The target is a bacterial protein containing a peptidase S26 domain. Its binding site is a largely hydrophobic surface of strands and neighboring loops, rich in phenylalanine.

Target sequence: MFKVFEVSGYSLYPLLKEAERIFCIKVFSFSSLKPLDIVVFYKEPQGLMIKQIKSIDQEQYFVVGTNADSIDSRDFGTISKNEIKYKLLFKF

The starting design, a 64-residue minibinder: MYAHMSKATLEPLVKEFREHGIEVVETRVARDTTVYELIDNGRVIVRWTLRGDRARIRVFDYTQ

Folding the sequences together gives this model.
């Protein structure tokens, strides 16, 4: 149901800083996803990634980092909901 | 340094937890202070100490 992650890298800097811990909930636990939500998702070949939802169109999610060097939907396109594993609730 | 959350963020979150059957224990510990505790498998995993419009967040060791 719940999972703690430690932030690695700078793709969401300064929104999320390296070594910050985040408390997350599994997506299928009755939470709606909306723009500005921060999500943890699986993407081949990169593995688990964390980005912010910029827009949603017909269950396709355009996700971005805040850093110019972020590899995100601008590089690989939208992701589907079944690739989204967790949603950030708060950092601590 | 402690993590914090506004009352305006905390209250809708607690409501959403309860609507989905997630246990949150609410204890008024002072006139201006309410403690919310998120319970998972009989353990407190998060505690918010709400005073006025701000809550301090404590996350307990959560075995995975």
């Amino acid at each position: 149901m719940f999972k703690v992650f430690e932030v690695s890298g700078y793709s969401l800097y300064p929104l999320l800083k390296e070594a910050e811990r985040i408390f997350c909930i599994k997506v299928f636990s009755f939470s709606s996803l909306k723009p500005l939500d921060i999500v943890v998702f699986y993407k081949e070949p990169q593995g688990l990634m964390i980005k912010q939802i910029k827009s949603i169109d017909q269950e396709q999610y355009f996700v971005v980092g805040t850093n110019a060097d972020s590899i995100d939907s601008r590089d690989f396109g939208t992701i589907s909901k079944n690739e989204i594993k967790y949603k950030l609730l708060f950092k601590f | 340094m402690y993590a914090h959350m506004s009352k305006a963020t905390l209250e809708p979150l607690v409501k959403e937890f309860r609507e989905h059957g997630i246990e949150v224990v609410e204890t008024r510990v002072a006139r201006d202070t309410t403690v919310y505790e998120l319970i998972d498998n009989g353990r407190v995993i998060v505690r918010w100490t709400l005073r006025g419009d701000r809550a301090r967040i404590r996350v307990f060791d959560y075995t995975q």

At the outset, the binder's helix and strands lie against target F2, F23, L89 and F90, with further contacts to the target's loop residues F30 and F92. All structures and binding effects described here are computed, not measured. Each step alters the parent sequence, meaning the best design so far, and its substitutions are carried forward only if they improve on it.

## Step 1: V59Y

Binder V59, on the fifth strand, touches target F23, F90 and F92. The predicted call on V59Y: worse. The variant cannot be placed reliably on the target, perhaps because tyrosine is too bulky for the space among these rings.

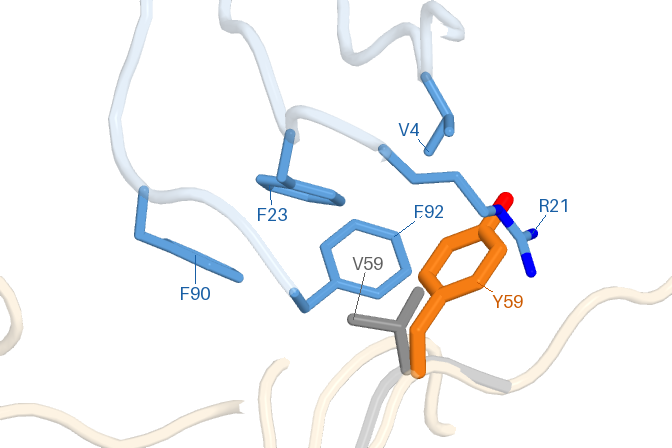
V59Y near target V4, R21, F23, F90 and F92, with the old side chain gray, the new one orange and target residues blue. Dashes in these pictures mark polar contacts in a single prediction; a bond that most other predictions lack is treated as absent in the text.

## Step 2: V46A

On the binder's fourth strand, V46 rests against target F23 and F90. V46A likely makes for a far looser binder than the parent sequence, according to the prediction. No dependable binding arrangement emerges. Removing two methyl groups probably leaves a hollow in the middle of the interface.

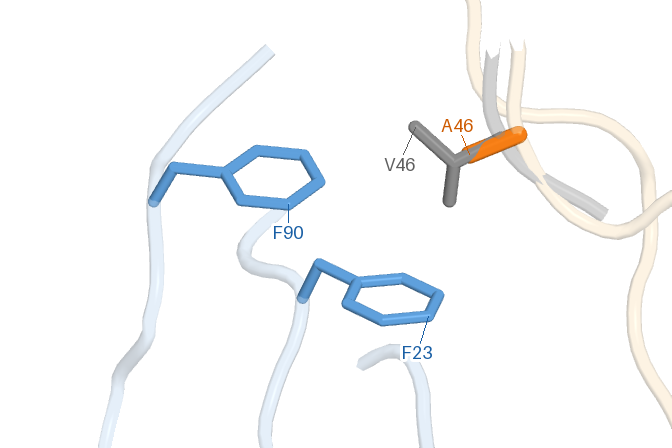
V46A, laid onto the parent's pose, with target F23 and F90.

## Step 3: E11L and T63F

Neither binder E11, in the helix, nor T63, in the terminal loop, makes a lasting contact with the target. Carrying E11L and T63F, the design is predicted to bind more strongly than the parent sequence. L11 still makes no steady contact, while F63 lies against target F2, K3, V4 and F23. The added ring plausibly extends the hydrophobic interface, although this step does not separate the two substitutions. Both are carried forward.

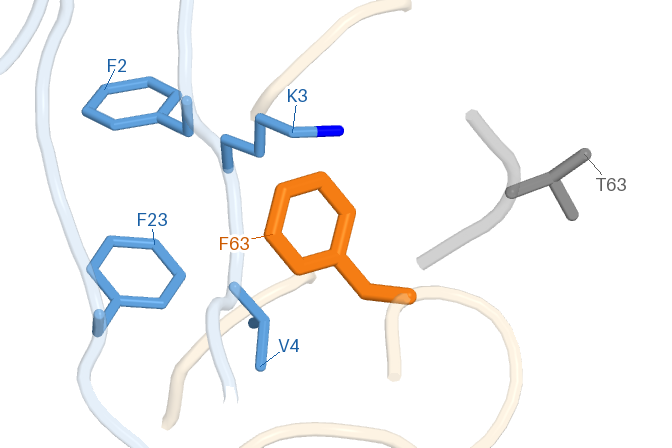
T63F with target F2, K3, V4 and F23, the old binder laid onto the new pose.

## Step 4: F63L

Leucine replaces binder F63, which spans target F2, K3, V4 and F23. My read of the prediction for F63L: probably a loss in affinity. L63 reaches only target F23. Hydrophobicity alone seems insufficient here, since a broad, flat ring covers surface that leucine cannot.

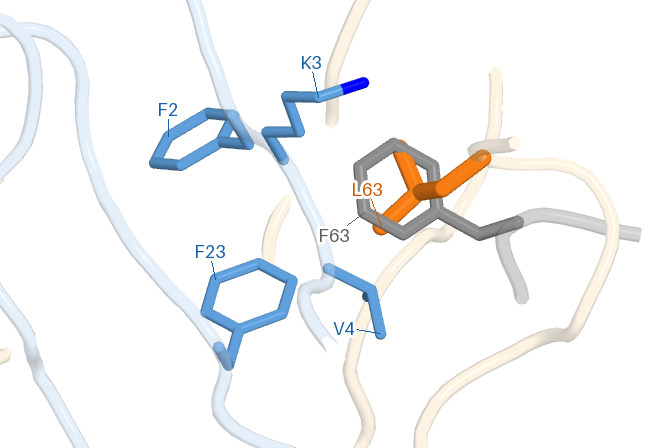
F63L with target F2, K3, V4 and F23.

## Step 5: L38M and I57T

Binder L38, on the third strand, contacts target F2 and F23, and binder I57, on the fifth, contacts target F90. Predicted affinity for the variant with L38M and I57T goes down sharply. The modelled complex is too uncertain to show contacts. Threonine brings a hydroxyl into an oily region and methionine adds flexibility, so either or both could be responsible.

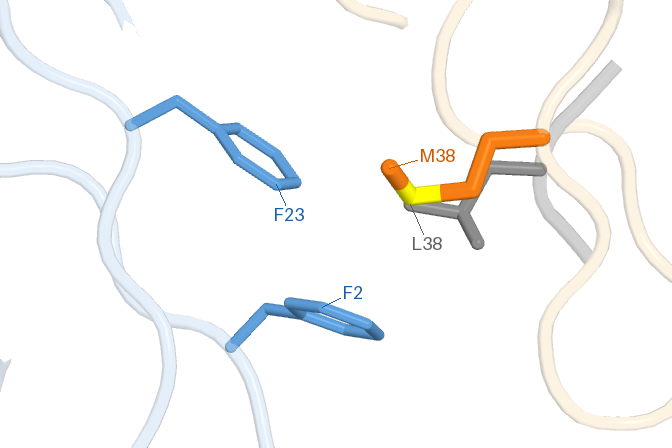
L38M with target F2 and F23.

## Step 6: I57V and F63D

Binder I57 sits on target F90, while binder F63 covers target F2, K3, V4 and F23. The computed call on I57V with F63D: worse. V57 still touches target F90, but D63 has no stable partner. Trading the ring for a carboxylate, which prefers water, is the likelier cause, though the shorter valine may contribute.

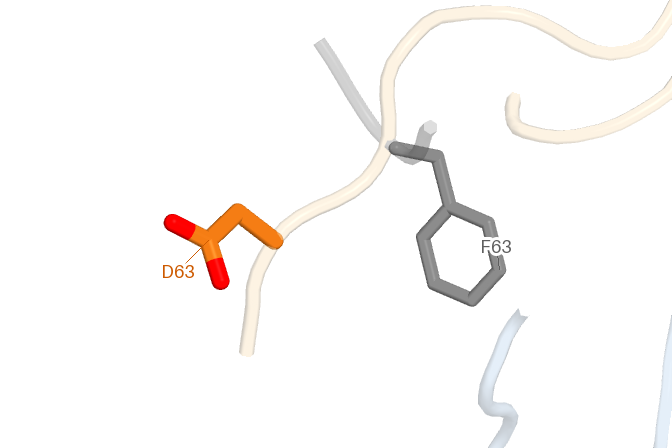
F63D, the old binder laid onto the new pose, with no target residue near enough to draw.

## Step 7: F17K and L38V

The binder's helix residue F17 meets target F2 and L89, and its L38 meets target F2 and F23. Together, F17K and L38V are expected to make the binder much looser than the parent sequence. The variant finds no convincing position on the target. Burying lysine's charge is probably costly and valine may fall short of the rings, but the two effects cannot be separated.

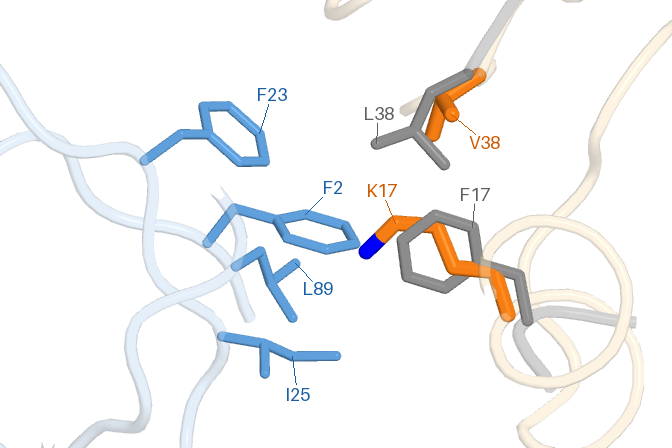
F17K and L38V, laid onto the parent's pose, with target F2, F23, I25 and L89.

## Step 8: V46L

Binder V46, against target F23 and F90, now becomes leucine. Carrying V46L, the design is predicted to be a far weaker binder than the parent sequence. Its placement on the target is unresolved. Since alanine also fares badly, this position seems to need a close fit, and valine's branching near the backbone also suits a strand.

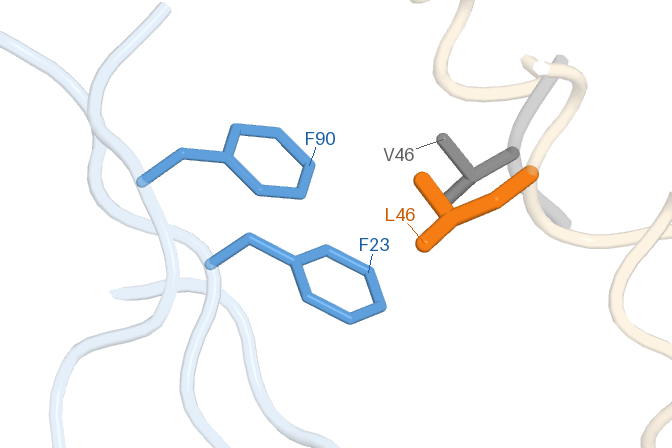
V46L with target F23 and F90.

## Step 9: I22L

Binder I22, in the loop after the helix, touches target F2. My read on I22L: probably a large loss in modelled affinity. There is no trustworthy complex from which to explain it. The two residues are isomers, so shape is the likely issue, with leucine's more distant branch perhaps crowding its neighbors.

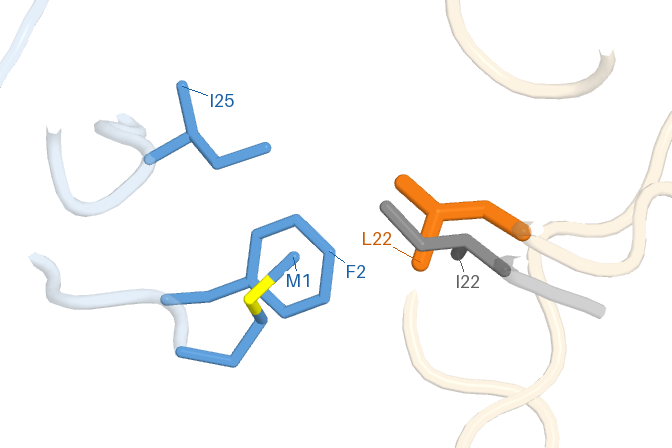
I22L with target M1, F2 and I25.

## Step 10: L13I and I22A

In the binder's helix, L13 only grazes target L89, while binder I22 leans on target F2. Predicted affinity for the variant with L13I and I22A goes up.

I13 now contacts target F90, and A22 still touches target F2. Elsewhere, binder F17 gains target F23 and F90 and binder H20 gains target I25, although binder I45 loses target F23. A smaller residue at 22 may let the helix settle closer, but neither substitution can be credited alone. Both join the parent sequence.

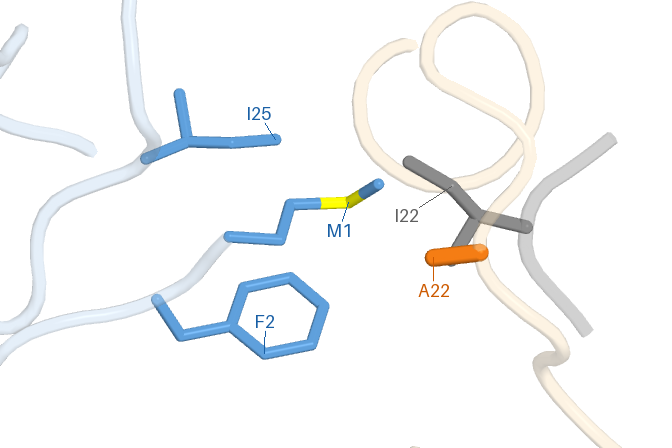
I22A with target M1, F2 and I25.

## Step 11: H20I

Binder H20, in the helix, nestles against target I25, F28, F30 and S31, and hydrogen-bonds to that serine. The predicted call on H20I: far worse. I20 retains only target I25, while binder F17 loses target I25 and binder A22 loses target F2. Isoleucine offers neither a flat ring nor a hydrogen-bonding side chain, which probably costs the binder its hold on this target loop.

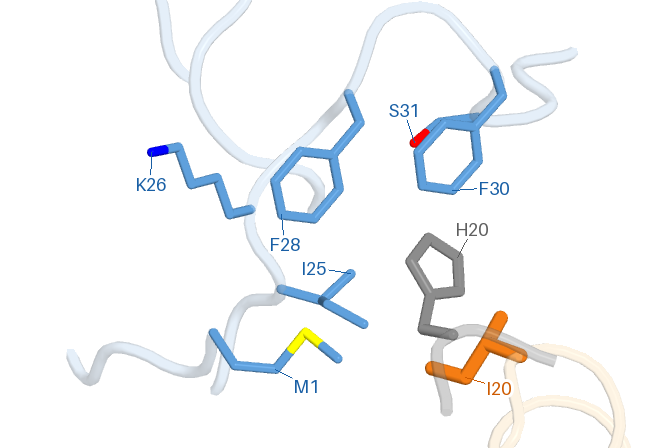
H20I with target M1, I25, K26, F28, F30 and S31.

## Step 12: F17Y and V59Y

Binder F17 is now surrounded by target F2, F23, I25, L89 and F90, and binder V59 by target F23, F90 and F92. F17Y with V59Y likely gives a much looser binder than the parent sequence, by prediction. No clear binding mode appears. V59Y was already unfavorable alone in an earlier parent, so any cost of burying a hydroxyl at 17 remains uncertain.

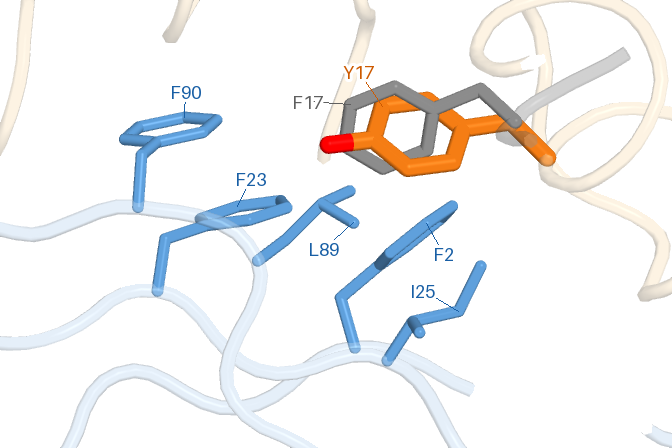
F17Y with target F2, F23, I25, L89 and F90.

## Step 13: F17I

Isoleucine replaces binder F17 amid target F2, F23, I25, L89 and F90. Carrying F17I, the design is expected to bind more strongly than the parent sequence.

I17 itself touches only target F2 and L89, and binder D40 loses target F2. However, binder H20, I45 and F63 gain target M1, F23 and K3, respectively. A compact side chain may let the rest of the interface seat better, so a residue's own contacts are an incomplete guide to its value. F17I is carried forward.

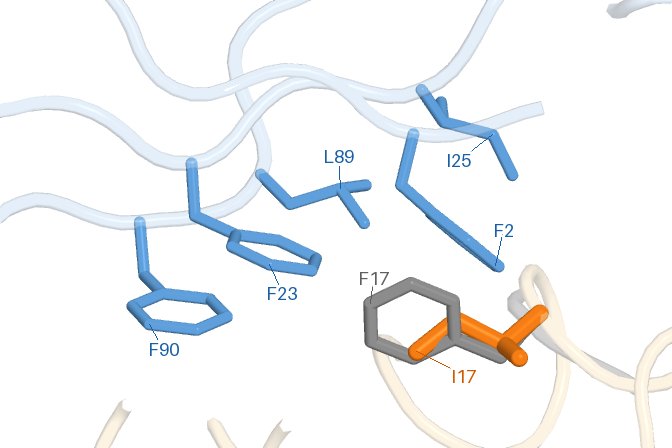
F17I with target F2, F23, I25, L89 and F90.

## Step 14: H20F and L38M

Binder H20 contacts target M1, I25, F28 and F30 and hydrogen-bonds to target S31, while binder L38 lies on target F2 and F23. My read on H20F with L38M: probably a large loss in computed affinity.

M38 keeps leucine's partners, but F20 loses target F30 and S31, including the hydrogen bond. Binder I13, I17 and F63 also lose target L89, F2 and K3, respectively. Taken with H20I, this suggests that histidine's polar nitrogens matter, though L38M may share the blame.

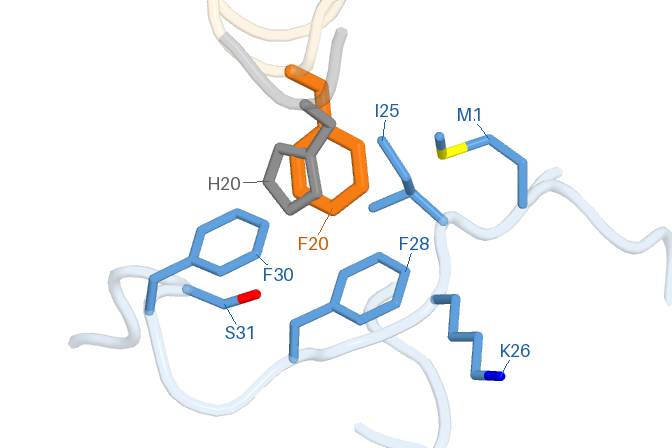
H20F with target M1, I25, K26, F28, F30 and S31.

## Step 15: E16D and I17M

In the binder's helix, E16 lies along target K87 and forms a salt bridge with it, while I17 touches target F2 and L89. Predicted affinity for the variant with E16D and I17M drops steeply.

D16 keeps the salt bridge without the close packing, M17 keeps isoleucine's partners, and binder F63 loses target K3. These modest changes do not fully explain the drop. Aspartate's poor fit to helices and methionine's flexibility may both contribute.

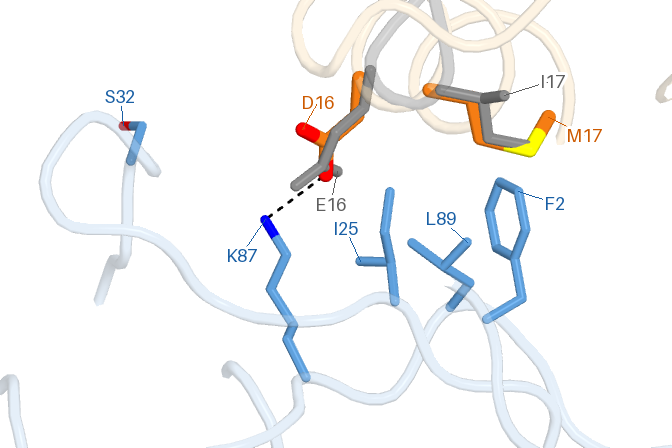
I17M and E16D with target F2, I25, S32, K87 and L89.

## Step 16: E16N and F63Q

Binder E16 pairs with target K87, and binder F63 covers target F2, K3, V4 and F23. The computed call on E16N with F63Q: far worse.

Uncharged N16 merely brushes target K87 and L89, and Q63 holds no persistent contact. Binder H20 loses target M1, and binder Q64 loses both its hydrogen bond to target R21 and its contact with target F92. Removing a salt bridge and an aromatic anchor together probably loosens separate parts of the interface, in unknown proportions.

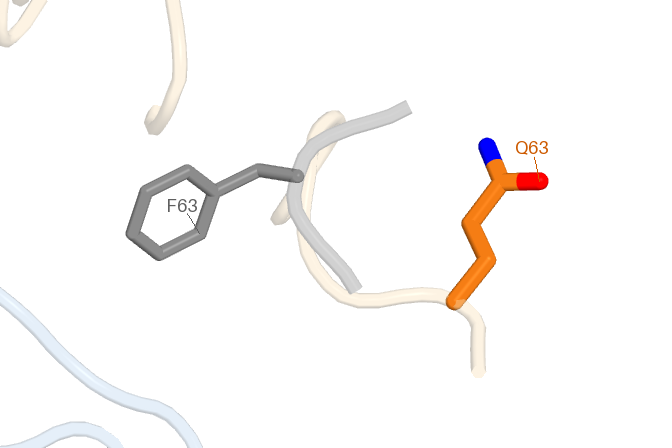
F63Q, the old binder laid onto the new pose, with no target residue near enough to draw.

## What the predictions favor

The best design overall comes from step 13. It carries E11L, L13I, F17I, I22A and T63F, and is predicted to bind far better than the starting design.

Its sequence: MYAHMSKATLLPIVKEIREHGAEVVETRVARDTTVYELIDNGRVIVRWTLRGDRARIRVFDYFQ

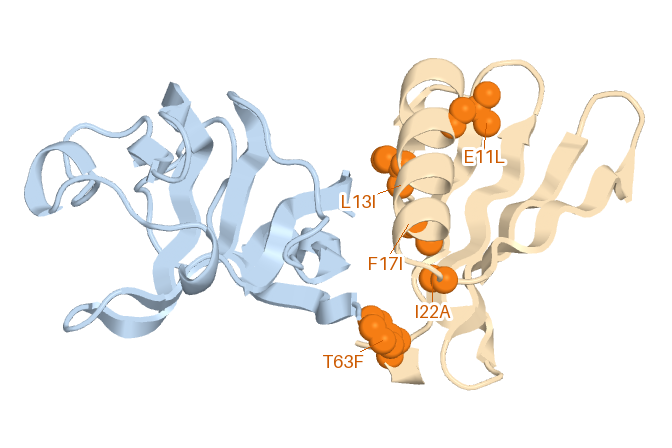
The whole final complex, with the target pale blue, the binder pale orange and side chains that differ from the start as orange spheres.

The predictions favor a closely fitted aliphatic surface against target F2, F23 and F90. On the binder's strands, that means valine at 46, where both alanine and leucine fare badly, and valine rather than tyrosine at 59. Binder L38 and I57 are worth retaining, though they change only in paired substitutions. In and beside the binder's helix, the preference is for isoleucine over phenylalanine at 17, and for isoleucine at 13 together with alanine at 22.

Around this core, the favored binder has an aromatic ring at 63 to cover target F2, K3, V4 and F23. It has histidine at 20 to pack against the target loop and hydrogen-bond to its S31 and, on evidence from paired substitutions, glutamate at 16 to meet target K87. The predictions argue against leucine at binder position 22, purely hydrophobic replacements for binder H20 and, more tentatively, charged or polar side chains facing the target's phenylalanines.